# A nanobody against the helix and sheet of a DUF6841 protein

An asparagine sits on a helix of the target, a DUF6841 domain-containing protein from Sphaerotilaceae, within reach of both CDR1 and CDR3 of the starting nanobody. Beyond it the helix turns hydrophobic, and alongside runs a sheet bearing histidines and tryptophans. All structures and outcomes here come from computation, with none measured at the bench.

Target sequence: MSLQEVQHFFERYEAAFNALDGDAVADLWHSPSGIAHDHDGVGAVTWWADEAPMRANHLALCDIYRKAGFHRTVGRLVDHHDLGLNQSTALMDWTIERQDGSTLQRFHTHYHLMRGAAGPKVLMCAAYEENIAEMKNHAAE

Starting nanobody, numbered sequentially along the chain: QVQLQESGGGLVQAGGSLRLSCAASGSYFSGATMGWYRQAPGKQREFVAISQDGDTEYAGSVKGRFTISRDNAKNTVYLQMNSLEPEDTAVYYCNVRIVFLGYWGQGTQVTVSA

The two are predicted to dock like this:
């Protein structure tokens, strides 16, 4: 997929995330889809074979952020690779801010995007933690 | 703010049973993935069992002996461990996953004597 298409996808993703609209975020994920997680040296996979559990999980995420003092998020496309006509990888740097401008959370996420009949959607992402002490301290709230 | 509190660990003889509990404080998370991992001394933390919206999955080494269950009203996940063997000795960790977010409990020790 082109850089312009990937940029447009993440503009939509950022807008949905900023609205804390869990349904709008879930609409940008493929069914099936999943997330690979590396936390404290433990790899884990969550795989949603069905749409309903995937959607419920994104609704829960947005509820957590709403209660945690989410004000806004900014996504920055760090890197992008074409994987043929209908796929791309993308590395995103997300910063979530509180109303007072302080950082609620900062993280990187690597996405595998796949274009289908309804346009590009997330097939899989890899969430990982930066090894910066201040970043870890911000996640405590 | 999500916090996890594990309980139910202890010392048991081989062939015995234990039931672990993990309560997640905060919002009700019926859409969350909840599970159990364990870590024996000198080993990496390994998958034991996971519950995701009525679906369950087990590590091969515990299948048929361990049962994961949830009480969504209490935001609590359980691990019933039957036919325990010395090889099941480990610190057992509760895990909750919400998309990009992952939460670990502090762990509860399970020791199975020969």
């Amino acid at each position: 997929m082109s850089l312009q298409e990937v940029q447009h996808f993440f503009e939509r993703y950022e807008a949905a995330f900023n609205a804390l609209d869990g349904d709008a975020v879930a609409d940008l994920w493929h069914s099936p889809s999943g997330i690979a997680h590396d936390h404290d040296g433990v790899g884990a996979v969550t795989w949603w074979a069905d749409e309903a559990p995937m959607r419920a999980n994104h609704l829960a995420l947005c509820d957590i952020y709403r209660k945690a003092g989410f004000h806004r998020t900014v996504g920055r496309l760090v890197d992008h690779h074409d994987l043929g006509l209908n796929q791309s990888t993308a590395l995103m740097d997300w910063t979530i801010e509180r109303q007072d401008g302080s950082t609620l959370q900062r993280f990187h996420t690597h996405y595998h995007l796949m274009r289908g009949a309804a346009g590009p959607k997330v097939l899989m992402c890899a969430a990982y933690e930066e090894n910066i002490a201040e970043m870890k301290n911000h996640a405590a709230e | 703010q999500v916090q996890l509190q594990e309980s139910g660990g202890g010392l048991v003889q081989a062939g015995g049973s234990l039931r672990l509990s993990c309560a997640a404080s905060g919002s009700y998370f019926s859409g969350a993935t909840m599970g159990w991992y364990r870590q024996a001394p000198g080993k990496q933390r390994e998958f034991v069992a996971i519950s995701q919206d009525g679906d369950t999955e087990y590590a091969g080494s515990v299948k048929g002996r361990f049962t994961i269950s949830r009480d969504n009203a209490k935001n609590t996940v359980y691990l019933q461990m039957n036919s325990l063997e010395p090889e099941d000795t480990a610190v057992y960790y509760c895990n909750v996953r919400i998309v990009f977010l992952g939460y670990w409990g502090q762990g509860t020790q399970v020791t199975v004597s020969a």

That asparagine is the target's Asn57, and it forms hydrogen bonds with the backbone of binder Gly31 and Val99. CDR3 covers the target's Ala60, Leu61 and Ile64, while the framework rests against its Val42. Each mutant is made from, and compared with, the working design, meaning the best so far. Mutations are always in the binder.

## The helix face and its neighbours

Ile98 to Phe gives a poorer predicted binder. Isoleucine fits against the target's Ala60, Leu61 and Ile64, whereas the ring loses Leu61, perhaps because it is too bulky to settle into the same spot.

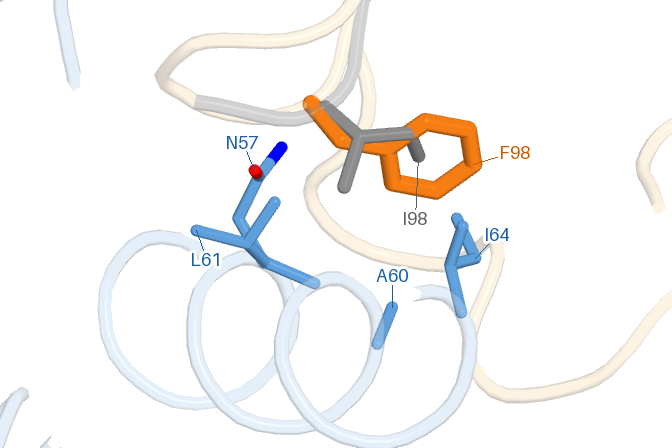
Ile98 to Phe beside Ala60, Leu61 and Ile64, with the old side chain gray, the new one orange and target residues blue. Here and below, any dashes link polar atoms that lie close in one sampled model; the description keeps to bonds found in a majority of the models.

Thr33 to Asp together with Phe100 to His makes a better predicted binder. Thr33 only grazed the target's Thr46 and Asn57, but the aspartate hydrogen-bonds to Thr46. His100 keeps the phenylalanine's contact with target Leu61, reaches Tyr65 and Phe107, and hydrogen-bonds to Tyr65. Either mutation could be responsible, and both enter the working design.

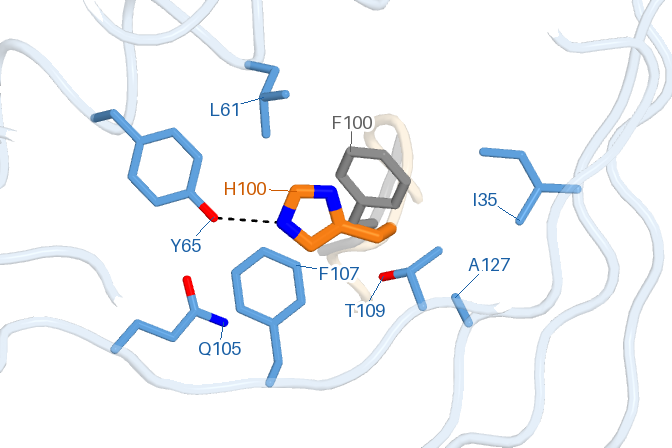
Phe100 to His among the target's Leu61, Tyr65 and Phe107.

Tyr28 to Met leaves predicted binding about level. Of the tyrosine's partners on the target, Leu59, Ala60 and Asp63, methionine keeps only Ala60. A new bond from the backbone of binder His100 to target His39 may compensate. Tyr28 stays.

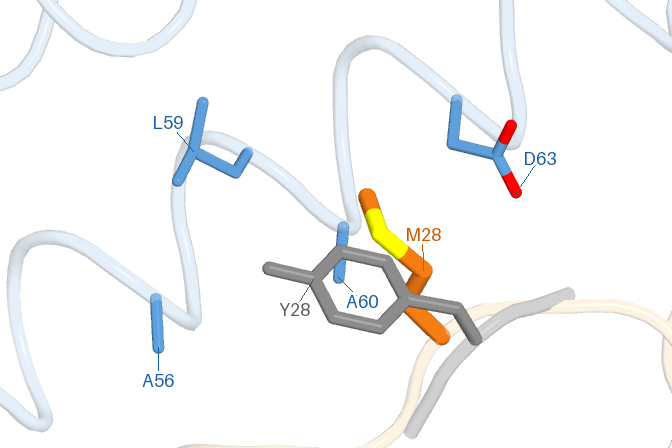
Tyr28 to Met near the target's Leu59, Ala60 and Asp63.

Gln52 to Ser with Ile98 to Val is neither a better nor a poorer predicted binder. Serine gives up the glutamine's hydrogen bond to the backbone of target Trp47. Valine, branched like isoleucine, keeps the same helix contacts and adds Asn57. The effects could be small or could cancel, and neither mutation is kept.

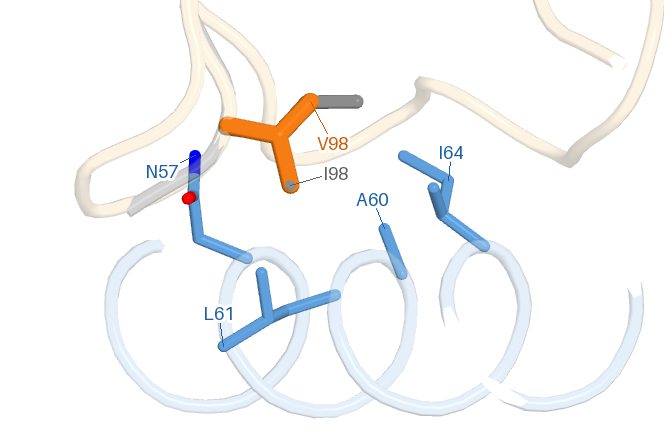
Ile98 to Val against the target's Asn57, Ala60, Leu61 and Ile64.

With Ile98 to Met, the mutant is a far poorer predicted binder. It still touches the target's Ala60, Leu61 and Ile64, so the contacts do not explain the drop. Taken with phenylalanine and valine, it suggests a preference for a compact, beta-branched side chain.

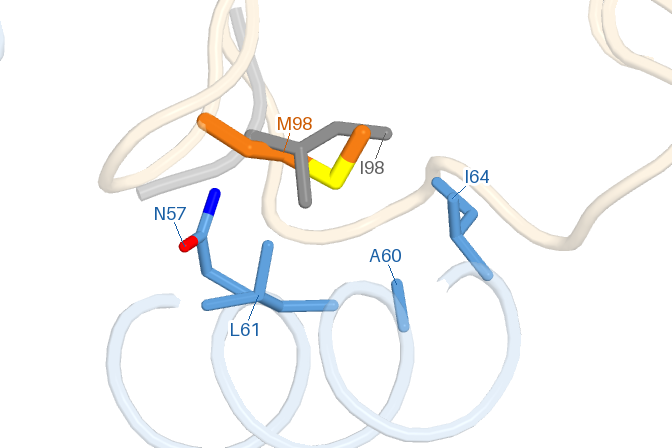
Ile98 to Met against the target's Ala60, Leu61 and Ile64.

Asp53 to Val yields a better predicted binder. The aspartate lay against the target's Pro53, which cannot donate a hydrogen bond to it. Valine keeps that contact and adds Ala56, plausibly a better match for this small nonpolar patch. It joins the working design.

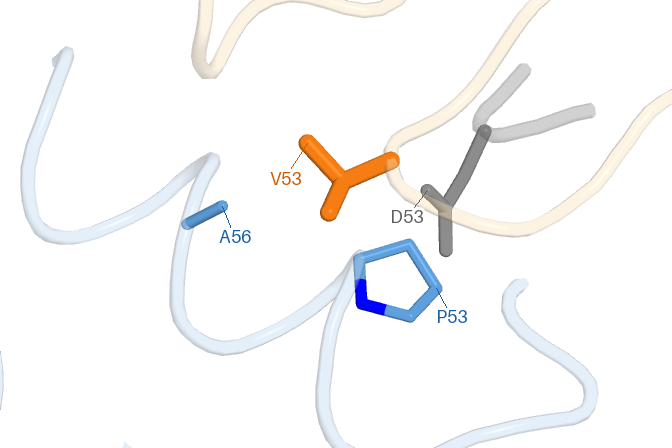
Asp53 to Val beside the target's Pro53 and Ala56.

## Between the sheet and the helix

Arg97 to Asn is a better predicted binder and is carried forward. Arginine hydrogen-bonded to the target's Thr46 and the backbone of Val45. Asparagine gives these up, stays against His37 and bonds to Asn57 through its own backbone. Binder Tyr37 now takes over the Val45 backbone, and the backbone of binder Gly102 bonds to target His39. The shorter side chain may let its neighbours settle closer to the sheet.

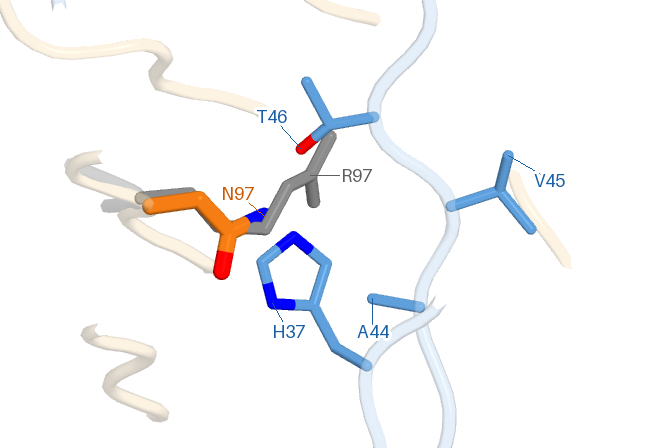
Arg97 to Asn near the target's His37, Val45 and Thr46.

Tyr28 to Met, on this newer background, again makes no real difference to predicted binding. The tyrosine now lies along the target's Asp63, Ile64 and Lys67, while methionine merely brushes Lys67, and binder Leu101 loses target Ile64. The ring's contacts seem dispensable, although the working design retains it.

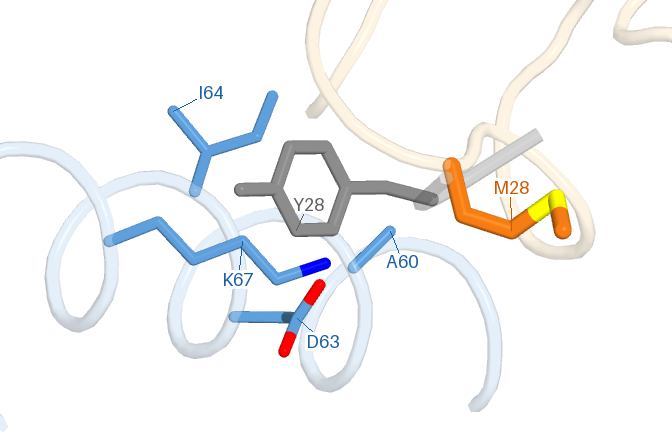
Tyr28 to Met near the target's Asp63, Ile64 and Lys67.

Gly102 to Ser produces a comparable predicted binder and is not adopted. The backbone bond to target His39 gives way to contacts with His37 and His39, apparently an even trade.

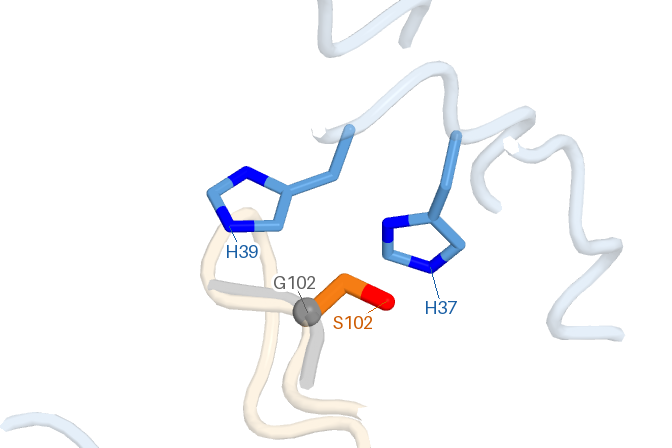
Gly102 to Ser beside the target's His37 and His39.

Asn97 to Tyr makes a much poorer predicted binder. The ring touches the target's His37 and Ala44, but the backbone bond to Asn57 disappears. Binder Tyr37 loses Ala44 and the Val45 backbone, and binder Asp33 loses its hydrogen bond to target Trp48. Like arginine, tyrosine probably takes up room that its neighbours need.

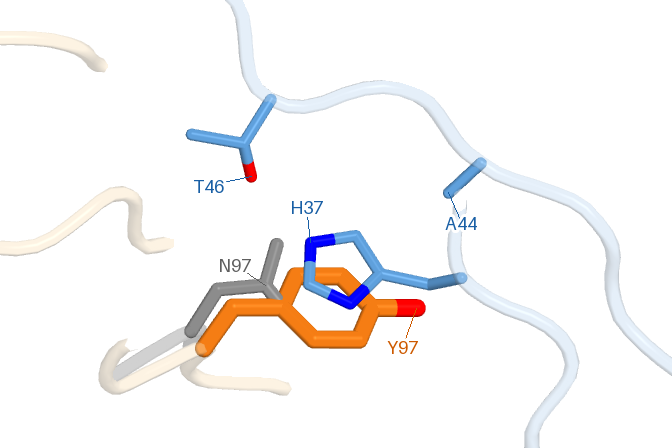
Asn97 to Tyr near the target's His37, Ala44 and Thr46.

## CDR1 and the polar rim

Tyr28 to Asn is also a far poorer predicted binder. Asparagine leaves the target's Asp63, Ile64 and Lys67 and scarcely reaches Ala60. Since methionine shed those contacts harmlessly, the cause may be a wider shift: the Asp33 and Tyr37 bonds to the sheet break, while binder Gln1 and Tyr103 meet target Lys136.

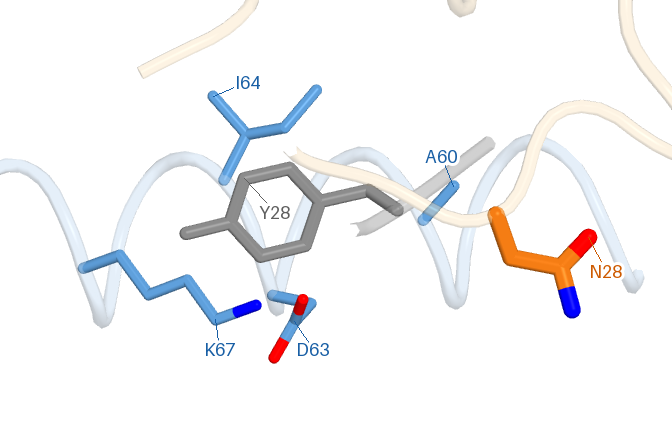
Tyr28 to Asn near the target's Ala60, Asp63, Ile64 and Lys67.

Changing Gly31 to Ser gives a much poorer predicted binder. Serine touches the target's Ala56, but the glycine's backbone bond to Asn57 is lost. That close approach may need a residue with no side chain, or a backbone conformation that glycine adopts more easily.

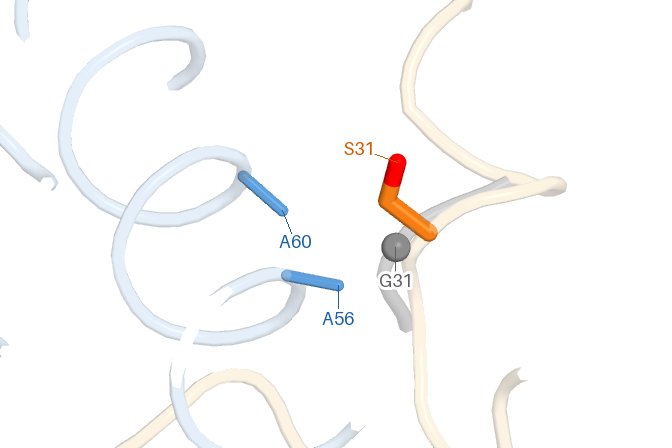
Gly31 to Ser beside the target's Ala56 and Ala60.

For Ser27 to Asp, predicted binding is essentially unchanged. Serine hydrogen-bonds to the target's Lys67, and aspartate simply rests against it. The opposite charges bring no evident gain, perhaps because water screens them, and Ser27 remains.

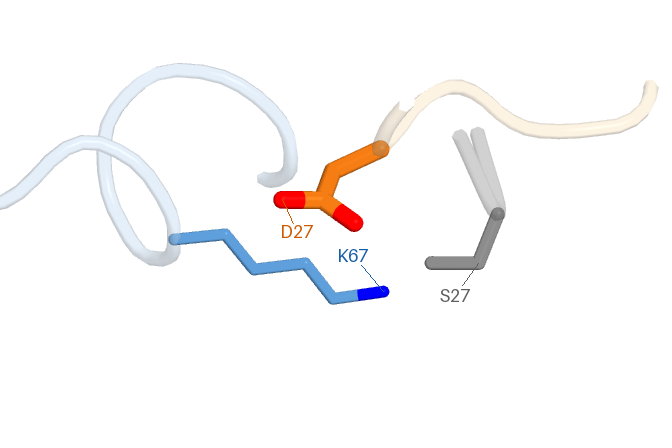
Ser27 to Asp beside the target's Lys67, with the old binder laid onto the new pose.

Asp33 to Thr combined with Asp55 to Ser is a poorer predicted binder. Asp33 hydrogen-bonds to the target's Trp48 and Asn57 at this stage, whereas threonine only touches Thr46. Ser55 removes a like charge near target Asp50 but finds no lasting partner. The bonds from binder Tyr37 and Gly102 also go. Losing the Asp33 bonds is a plausible cause, though the pair cannot establish that.

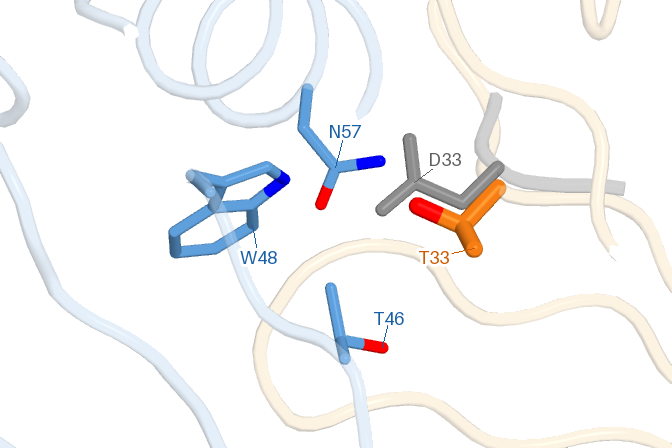
Asp33 to Thr among the target's Thr46, Trp48 and Asn57.

## The CDR3 tip and the flanking loops

Leu101 to Gly results in a far poorer predicted binder. Leucine covers the target's Leu61 and Ile64, while glycine only skims His37, and binder Gly31 loses its bond to Asn57. The mutation probably both uncovers hydrophobic surface and loosens the loop.

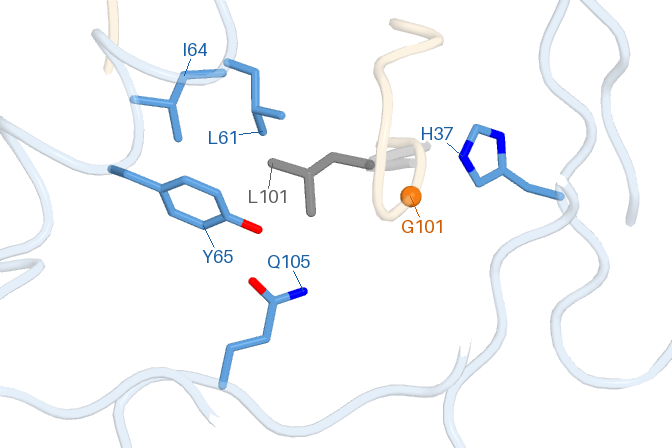
Leu101 to Gly near the target's His37, Leu61 and Ile64.

Gln52 to Tyr with Leu101 to Ile gives a much poorer predicted binder too. Tyr52 lies against the target's Val45 and Trp47, abandoning the glutamine's Pro53 contact and its bond to the Trp47 backbone. Ile101 keeps target Leu61 but exchanges Ile64 for Tyr65 and Met135. Binder Asp33 and Tyr37 lose their bonds to Trp48 and Val45. The blame cannot be assigned to either mutation alone.

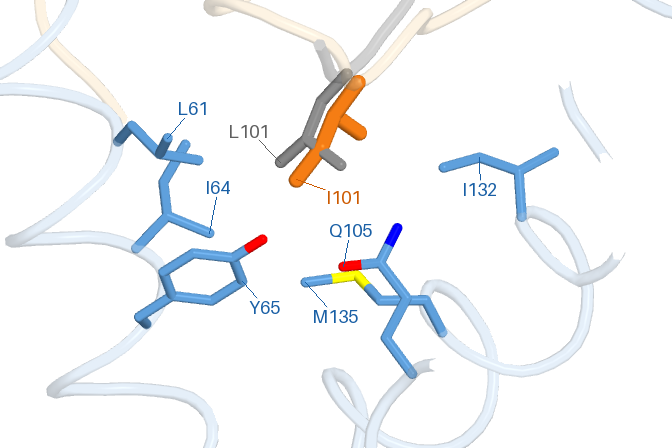
Leu101 to Ile among the target's Leu61, Ile64, Tyr65 and Met135.

Tyr28 to Ile is about as good a predicted binder as the working design, and is not kept. Isoleucine makes no persistent contact, but binder Phe29 moves onto the target's Ala60, Asp63 and Ile64, apparently standing in for the tyrosine.

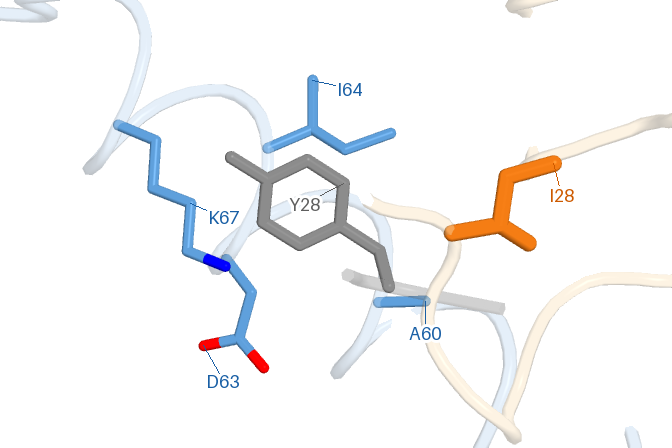
Tyr28 to Ile near the target's Ala60, Asp63, Ile64 and Lys67.

Gly102 to Ala leaves predicted binding much as it was, so glycine stays. Alanine touches target His37 and forgoes the backbone bond to His39. As with serine, that bond appears replaceable.

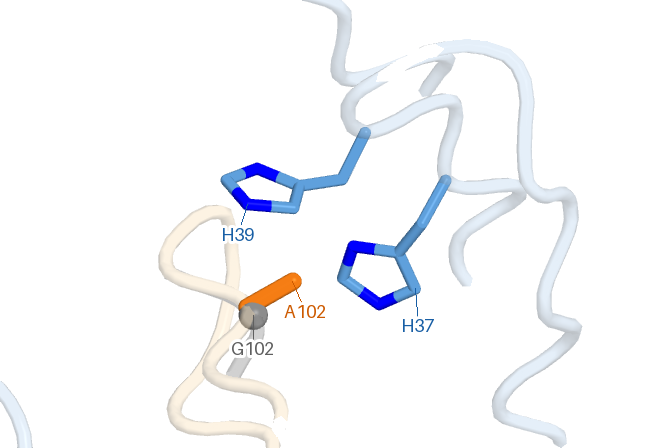
Gly102 to Ala beside the target's His37 and His39.

## The whole interface

The best design carries Thr33 to Asp, Asp53 to Val, Arg97 to Asn and Phe100 to His. It is a far better predicted binder than the start, with a confidently modelled interface.

Final nanobody: QVQLQESGGGLVQAGGSLRLSCAASGSYFSGADMGWYRQAPGKQREFVAISQVGDTEYAGSVKGRFTISRDNAKNTVYLQMNSLEPEDTAVYYCNVNIVHLGYWGQGTQVTVSA

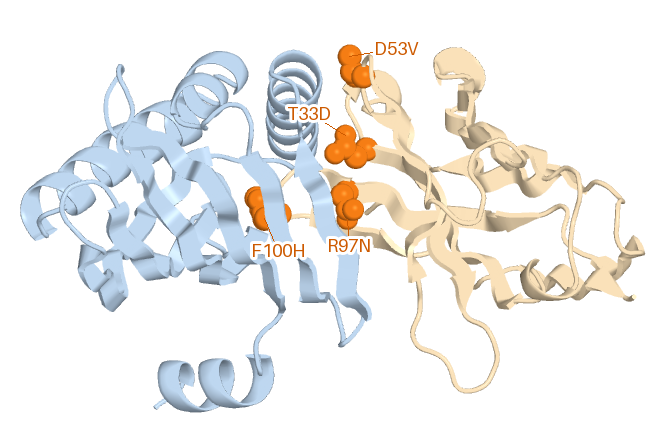
The final complex, target pale blue and binder pale orange, with side chains that differ from the start as orange spheres.

The predictions favor hydrophobic cover over the target's Ala60, Leu61 and Ile64, supplied by a compact, branched residue at binder position 98, the unvaried Val99 and leucine at 101. They favor a close backbone approach to target Asn57, with glycine at binder position 31 and a short asparagine at 97 that seems to leave Tyr37 room at the sheet. A small hydrophobe at 53 suits the target's Pro53 and Ala56. Binder Asp33, bonding to Trp48 and Asn57, and His100, bonding to Tyr65, are favored as a pair.

Binder positions 27 and 102 accept the small residues tried, and 28 accepts tyrosine, methionine or isoleucine. The predictions argue against asparagine at 28, serine at 31, bulk at 97, phenylalanine or methionine at 98, glycine at 101, and Tyr52 combined with Ile101.